A tryptophan on a β-strand is the most distinctive residue of this site, with a large indole ring that offers both a flat packing surface and a hydrogen-bond donor. It belongs to our target, a DUF2914 domain-containing protein from a Nitrospinota bacterium.

Target sequence: MPPLLLSALLFCFLLAPNGRSAIAATAQVPSYTAVLADGPARKTPVMEFDCHQDVYVFFTWYGLSGLHQITALWYNPGEKQESQIDLKFIAAEGKTENWVALKLLDLKREKNPVLPSLASSKFIGKWETRIYLDGNFLEKKNFEVRCD

We start from a 93-residue minibinder: MLSPDIREFLREFARELREFLRRYNPDEADRVDRELLDNLDRMTLEEAKRLLRRYFSEVAGATVEGDGDRLVLRFRRVYIQRFGDGLSLARQR

In silico complex, binder last:
Amino acid sequence: MPPLLLSALLFCFLLAPNGRSAIAATAQVPSYTAVLADGPARKTPVMEFDCHQDVYVFFTWYGLSGLHQITALWYNPGEKQESQIDLKFIAAEGKTENWVALKLLDLKREKNPVLPSLASSKFIGKWETRIYLDGNFLEKKNFEVRCD
Amino acid sequence: MLSPDIREFLREFARELREFLRRYNPDEADRVDRELLDNLDRMTLEEAKRLLRRYFSEVAGATVEGDGDRLVLRFRRVYIQRFGDGLSLARQR
Repeated sequence: MPPLLLSALLFCFLLAPNGRSAIAATAQVPSYTAVLADGPARKTPVMEFDCHQDVYVFFTWYGLSGLHQITALWYNPGEKQESQIDLKFIAAEGKTENWVALKLLDLKREKNPVLPSLASSKFIGKWETRIYLDGNFLEKKNFEVRCD
Repeated sequence: MLSPDIREFLREFARELREFLRRYNPDEADRVDRELLDNLDRMTLEEAKRLLRRYFSEVAGATVEGDGDRLVLRFRRVYIQRFGDGLSLARQR
């Protein structure tokens, strides 16, 4: 980053106290992490899931206070929204952890309570989850679901 | 003491926890009404968290998911999570 750009951004920051520094995209912009995982304890990224697994997104939130809401929209391989999960939480000072999960087996049972295996083919392929905080889009994540 | 939004969240959270408790410890579930829900208008956040931690500990041996510092209670389409001092309530639609 050139020194002239850094100086100009610092000057703008001093004149506009509500504005965030443009050079802060790395240090102040990421107020969270979000990781796909295959279990409630796992934080190592997983991009591929068995069709009998649950798909977790683990969050760590930094520097939030008060009440917040996460919304996760889940789109199947046919680009149809299959689920919406809303998570409300009270942020802890410093760091707050929580997660949302797509329960694939539960979804299959809802689609065909008598023979859930008939619903499984609709769920095989590339999925997308879209993550919002307080109605603001944060990111999307893609993952693959397979049956072995 | 509590802002209206936080009070409503705690009421919602406590109601879900009470329903889970009814399956495992009905006497403790009744205390959620008397100790927490009836008194939310007069409580601080820290007082409410202290009671909720106690109610969670009554079901710790019955939890389906989590370890010591991370507890998850699941009932139908609702998940209650306690990670350290954090409280989260998720609903699936």

All structures and binding effects here are computed, not measured, and may be mistaken. In the starting model, the binder's fourth strand pairs antiparallel with target residues Gln84 to Ile90. Its first helix covers target Leu67 and Ile90, while its second and third strands meet the tryptophan, Trp99. Each step makes substitutions in the incumbent, the best design so far.

## Step 1: E12D+L87A

Binder Glu12, in helix 1, forms a salt bridge with target Lys88, and binder Leu87, in strand 4, makes a backbone hydrogen bond with target Ile90. Carrying E12D+L87A, the binder is predicted to interact far more weakly than the incumbent. No reliable pose emerges. Aspartate may be too short for the bridge, or alanine may support the strand poorly; the pair cannot tell us which.

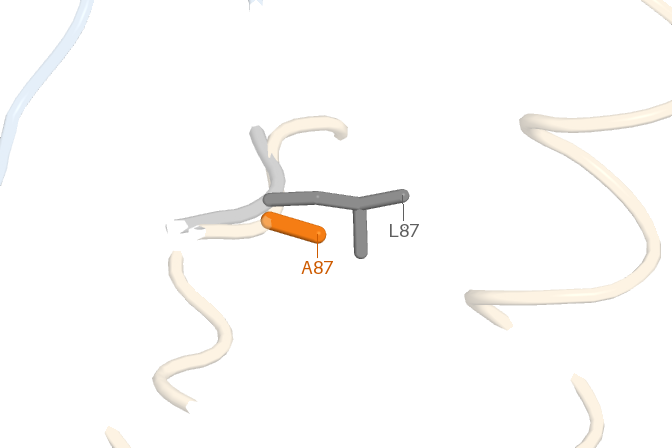
L87A, with no target residue near enough to draw; close-ups show the old side chain in gray, the new in orange and target residues in blue. Dashes in these pictures mark polar contacts in a single prediction; the text goes by what most predictions agree on, which may be fewer bonds.

## Step 2: Q81I+Q92E

Binder Gln81, in strand 3, packs against target Trp99 and hydrogen-bonds to its backbone, while Gln92, in strand 4, rests on target Ile85. The predicted interface for Q81I+Q92E is far worse than the incumbent's.

Ile81 keeps no stable contact, and its side chain cannot hydrogen-bond. Glu92 stays on target Ile85 and adds a hydrogen bond to target Ser83. Binder Ile6 settles onto target Ile90, but binder Phe9, Leu10 and Phe83 lose their packing with target Phe89, Ile90 and Trp99, respectively. Either substitution could be responsible.

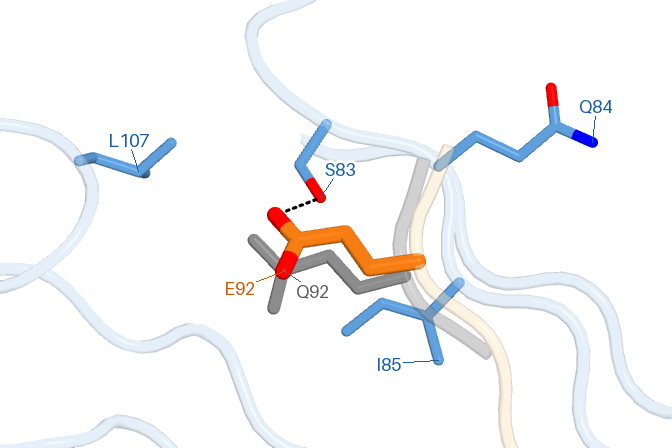
Q92E beside target Ser83, Gln84, Ile85 and Leu107.

## Step 3: I6Q

Binder Ile6, in helix 1, only grazes target Leu67 and Ile90. The modeled complex suggests that I6Q loosens binding relative to the incumbent. Gln6 merely brushes target Gly66. A nonpolar side chain probably suits the rim of this hydrophobic patch better than an amide, even when contact is light.

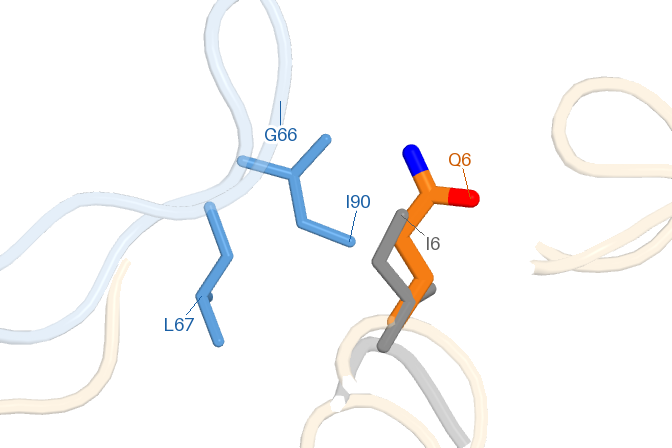
I6Q with target Gly66, Leu67 and Ile90.

## Step 4: L10D+F83Y

Binder Leu10, in helix 1, lies against target Ile90, and Phe83, in strand 3, against target Glu97 and Trp99. With L10D+F83Y, the computed interaction is much weaker than the incumbent's, and the binder cannot be placed with confidence. Burying a carboxylate against isoleucine is a plausible cost, though the added tyrosine hydroxyl may also contribute.

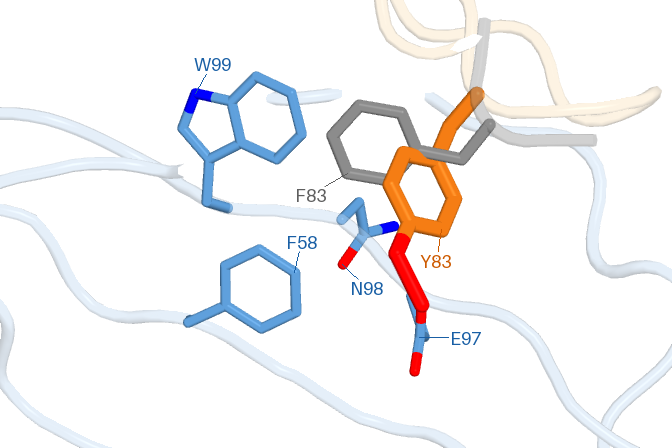
F83Y near target Phe58, Glu97, Asn98 and Trp99.

## Step 5: E12T+R74E

Binder Glu12 supplies the salt bridge to target Lys88. Binder Arg74, in strand 2, touches target Lys103 despite their shared positive charge. The interface expected for E12T+R74E is far poorer than the incumbent's, with no dependable pose. Reversing the charge at 74 looks attractive on paper, but threonine gives up the bridge at 12. Both Glu12 variants fit a need for that bridge, although neither isolates it.

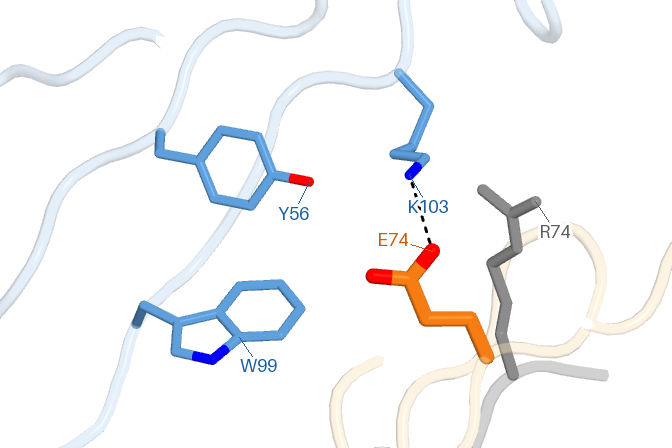
R74E with target Tyr56, Trp99 and Lys103.

## Step 6: L87K

Binder Leu87 meets target Ile90 through a backbone hydrogen bond. The model suggests that L87K greatly loosens binding compared with the incumbent, and it finds no convincing pose. Lysine has the same backbone groups, so the contacts do not explain this. Leucine may instead help hold the binder's own strand in place.

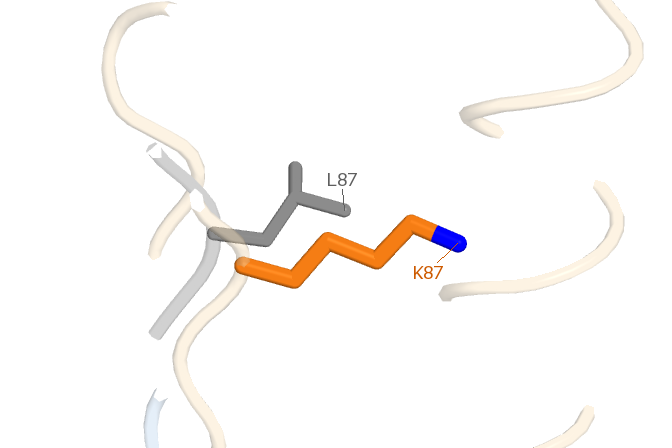
L87K, with no target residue close enough to show.

## Step 7: R70E+L87I

Binder Arg70, in strand 2, sits near the like charge of target Lys43, and binder Leu87 pairs with the backbone of target Ile90. Carrying R70E+L87I, the binder forms a far weaker predicted interaction than the incumbent, and its placement is uncertain. Alanine, lysine and isoleucine at 87 all accompany large losses, hinting that leucine's particular shape matters. Here, however, Glu70 could share the blame.

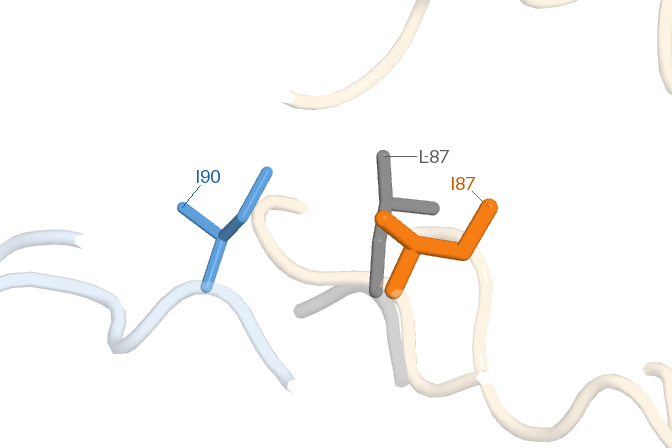
L87I next to target Ile90.

## Step 8: Q81I+L89I

Binder Gln81 both packs and hydrogen-bonds at target Trp99, and binder Leu89, in strand 4, pairs with the backbone of target Lys88. The computed interface for Q81I+L89I falls far below the incumbent's, and no trustworthy pose results. Losing the glutamine amide is again a candidate cause, but β-branching at 89 might also disturb local packing.

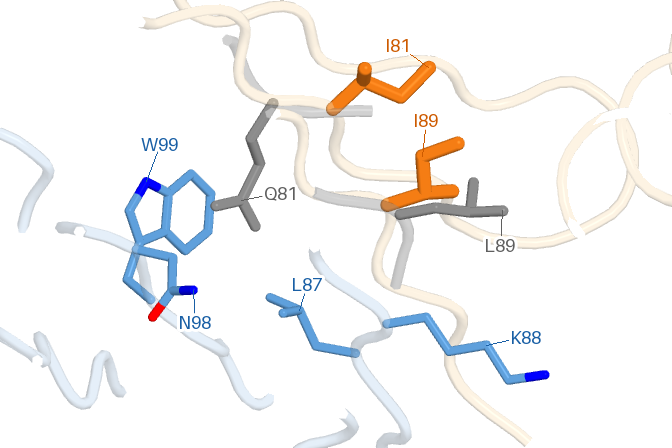
Q81I+L89I with target Leu87, Lys88, Asn98 and Trp99.

## Step 9: L10F

Binder Leu10 packs against target Ile90. Modeling suggests that L10F binds far more loosely than the incumbent, without a credible pose. Phenylalanine is hydrophobic too, so its larger, rigid ring probably fits badly. Together with the aspartate variant, this suggests a need for both nonpolar character and suitable size.

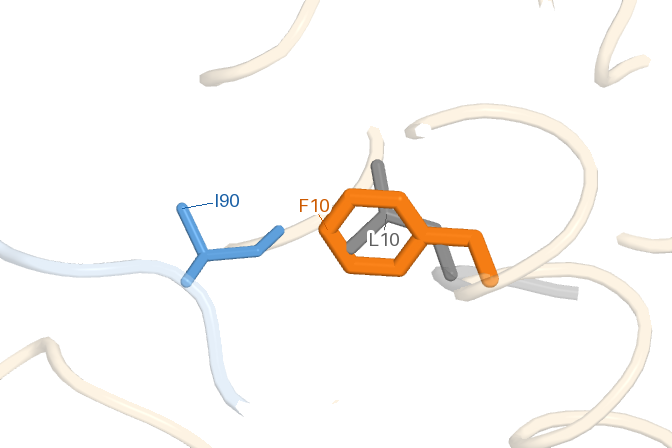
L10F beside target Ile90.

## Step 10: R70H+R93N

Binder Arg70 lies near target Lys43. Binder Arg93, ending strand 4, pairs with the backbone of target Gln84, makes another hydrogen bond to that residue, and forms a salt bridge with target Asp86. With R70H+R93N, the predicted interaction roughly matches that of the incumbent, which we retain.

His70 just grazes target Pro40. Asn93 keeps the backbone pairing, drops the extra bond to Gln84 and trades the salt bridge for a hydrogen bond to Asp86. Relief of repulsion may offset the lost bridge, or both changes may matter little.

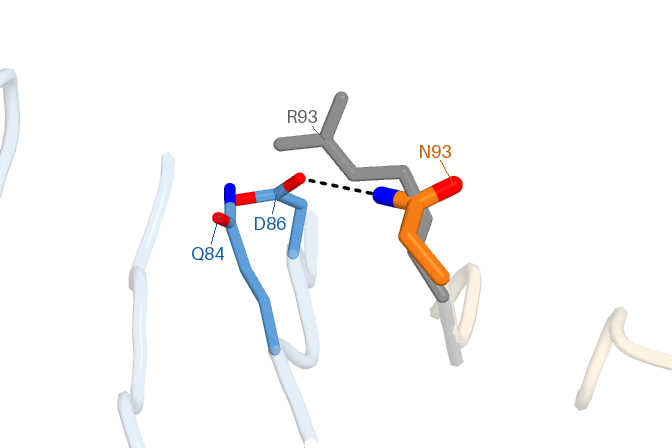
R93N with target Gln84 and Asp86.

## Step 11: F83V+G86N

Binder Phe83 rests on target Glu97 and Trp99, while Gly86, in strand 4, scarcely reaches target Ile90. The predicted interface for F83V+G86N is better than the incumbent's, so this design becomes the incumbent.

Val83 keeps both contacts, Asn86 packs against target Thr96, and binder Arg70 now touches target Trp99. Two hydrogen bonds disappear, from binder Leu87 to target Ile90 and from binder Ser88 to target Asn98. A smaller residue at 83 and a new side chain at 86 may seat the sheet better, but neither can be credited alone.

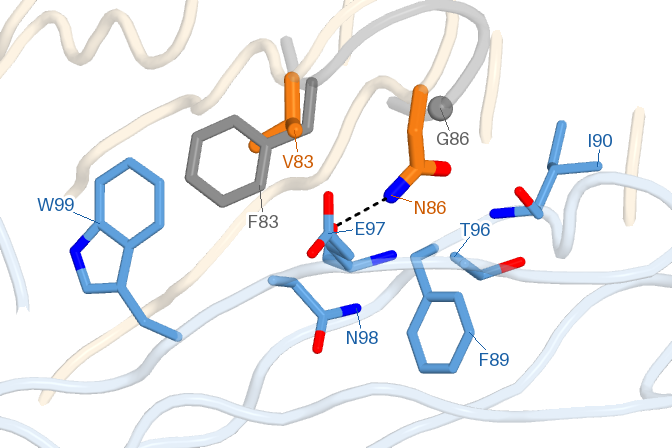
F83V+G86N among target Phe89, Ile90, Thr96, Glu97, Asn98 and Trp99.

## Step 12: I6Q

In the new incumbent, binder Ile6 still only skims target Leu67 and Ile90. The model suggests that I6Q now loosens binding greatly, leaving no reliable pose. The direction agrees with step 3 and again points to a preference for a nonpolar residue, though such light contacts do not explain the size of the loss.

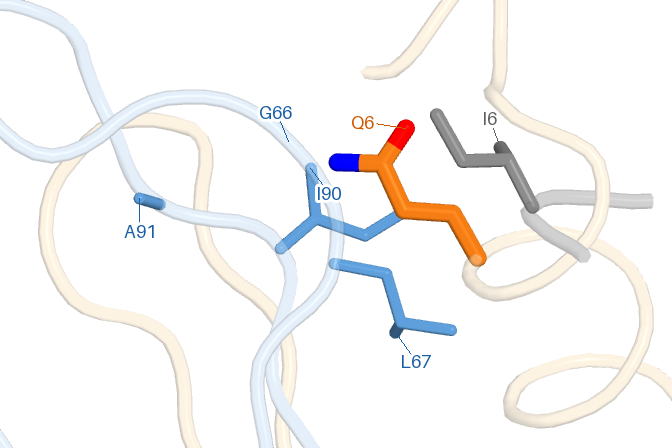
I6Q, laid onto the earlier design's pose, with target Gly66, Leu67, Ile90 and Ala91.

## Step 13: R54E

Binder Arg54, in helix 3, has no lasting contact with the target. Carrying R54E, the binder is expected to interact more weakly than the incumbent. Glu54 makes no steady contact either, so the interface offers no explanation. The charge reversal might act through the binder's fold or longer-range electrostatics.

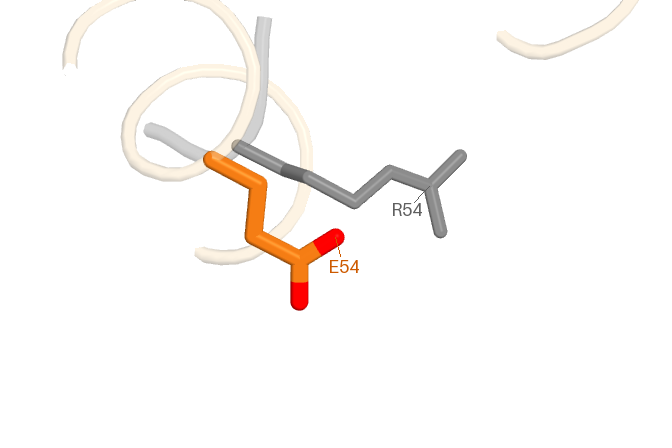
R54E, with no target residue within drawing distance.

## Step 14: R70S

Binder Arg70 now packs against target Trp99 and lies near another positive charge, target Arg42. The computed interface for R70S improves on the incumbent's, and the substitution is carried forward.

Ser70 hydrogen-bonds to target Trp99, while binder Phe9 and Val83 lose their packing with target Phe89 and Trp99, respectively. Serine probably helps by removing repulsion while fitting a small polar group beside the tryptophan. Charge removal may not suffice, since the histidine and glutamate variants bring no gain, although each includes a second substitution.

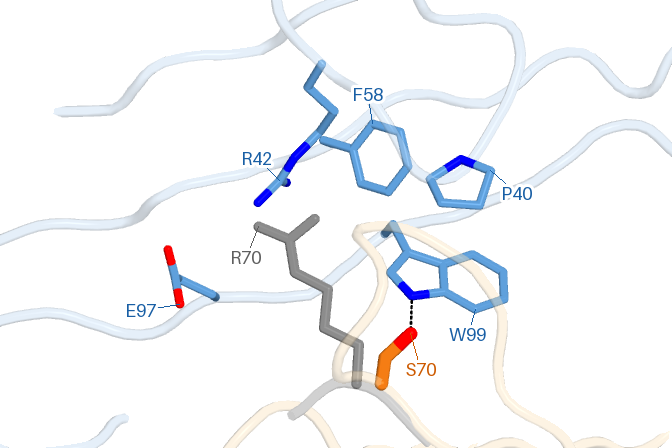
R70S with target Pro40, Arg42, Phe58, Glu97 and Trp99.

## Step 15: Q92E

Binder Gln92 lies against target Ile85. The modeled complex suggests that Q92E binds far more loosely than the incumbent. Glu92 retains that packing, so the contacts show no cause. The two side chains are nearly the same shape, which implicates the negative charge, perhaps costly beside a hydrophobic residue. Q92E may therefore have contributed to the loss in step 2.

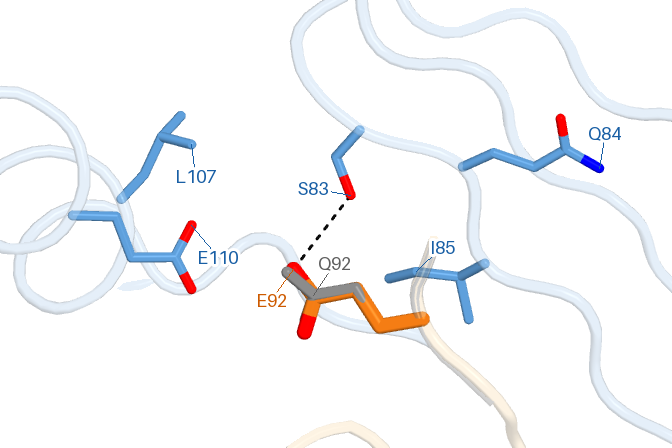
Q92E with target Ser83, Gln84, Ile85, Leu107 and Glu110.

## Step 16: I6Q

Binder Ile6 lightly touches target Gly66, Leu67 and Ile90. With I6Q, the predicted interaction is far weaker than the incumbent's.

Gln6 packs against target Ile90 and binder Phe9 regains target Phe89. However, binder Leu10 loses Ile90, and binder Asn86 loses a hydrogen bond to the backbone of target Glu97. Glutamine fares worse in all three backgrounds, probably because a polar group unsettles this hydrophobic cluster.

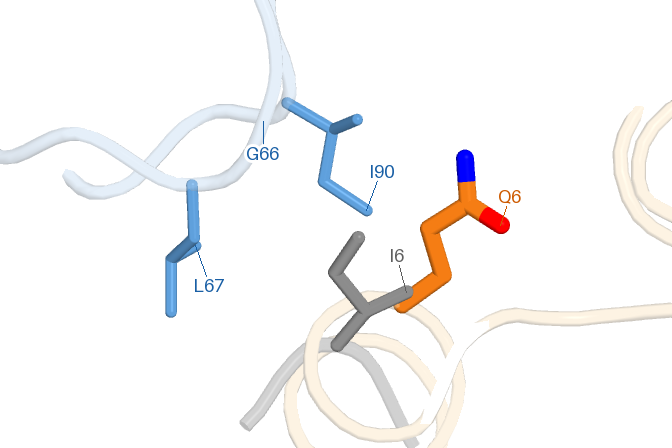
I6Q beside target Gly66, Leu67 and Ile90.

## The resulting design

The best design overall carries R70S+F83V+G86N. Its interface is modeled with confidence, and it is predicted to bind far better than the starting design.

Its sequence: MLSPDIREFLREFARELREFLRRYNPDEADRVDRELLDNLDRMTLEEAKRLLRRYFSEVAGATVEGDGDSLVLRFRRVYIQRVGDNLSLARQR

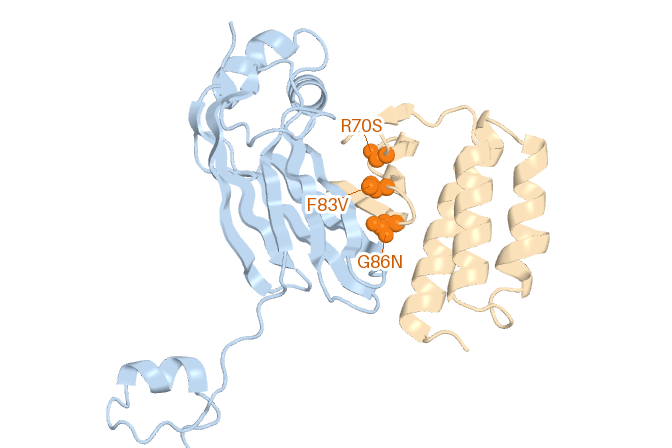
The whole final complex, with the target in pale blue, the binder in pale orange and side chains that differ from the start as orange spheres.

## What this target wants

The predictions favor a strand that pairs with the target's edge, with binder Leu89, Arg91 and Arg93 bonding to the backbones of target Lys88, Asp86 and Gln84. Along that strand, they favor leucine at binder position 87 and neutral glutamine at 92. The target's Leu67 and Ile90 patch suits closely fitted nonpolar residues: binder Phe9, Leu10 and Leu45, with Ile6 at the rim.

Around target Trp99, the models favor a small polar serine at binder position 70, packing from Val72 and Tyr79, and the hydrogen-bonding amide of Gln81. Binder Val83 and Asn86, supported only as a pair, meet target Glu97 and Thr96. Binder Glu65, never varied, contacts target Tyr56 and Trp99 and bridges to Lys103. Further salt bridges join binder Glu12, Arg77 and Arg93 to target Lys88, Glu110 and Asp86, though the last may be dispensable.

In the binder, the predictions argue against glutamine at 6, an aromatic ring at 10, lysine at 87 and glutamate at 54 or 92. Less certainly, because these changes come only in pairs, they also discourage aspartate at 10, shortening Glu12 and replacing Gln81 with isoleucine.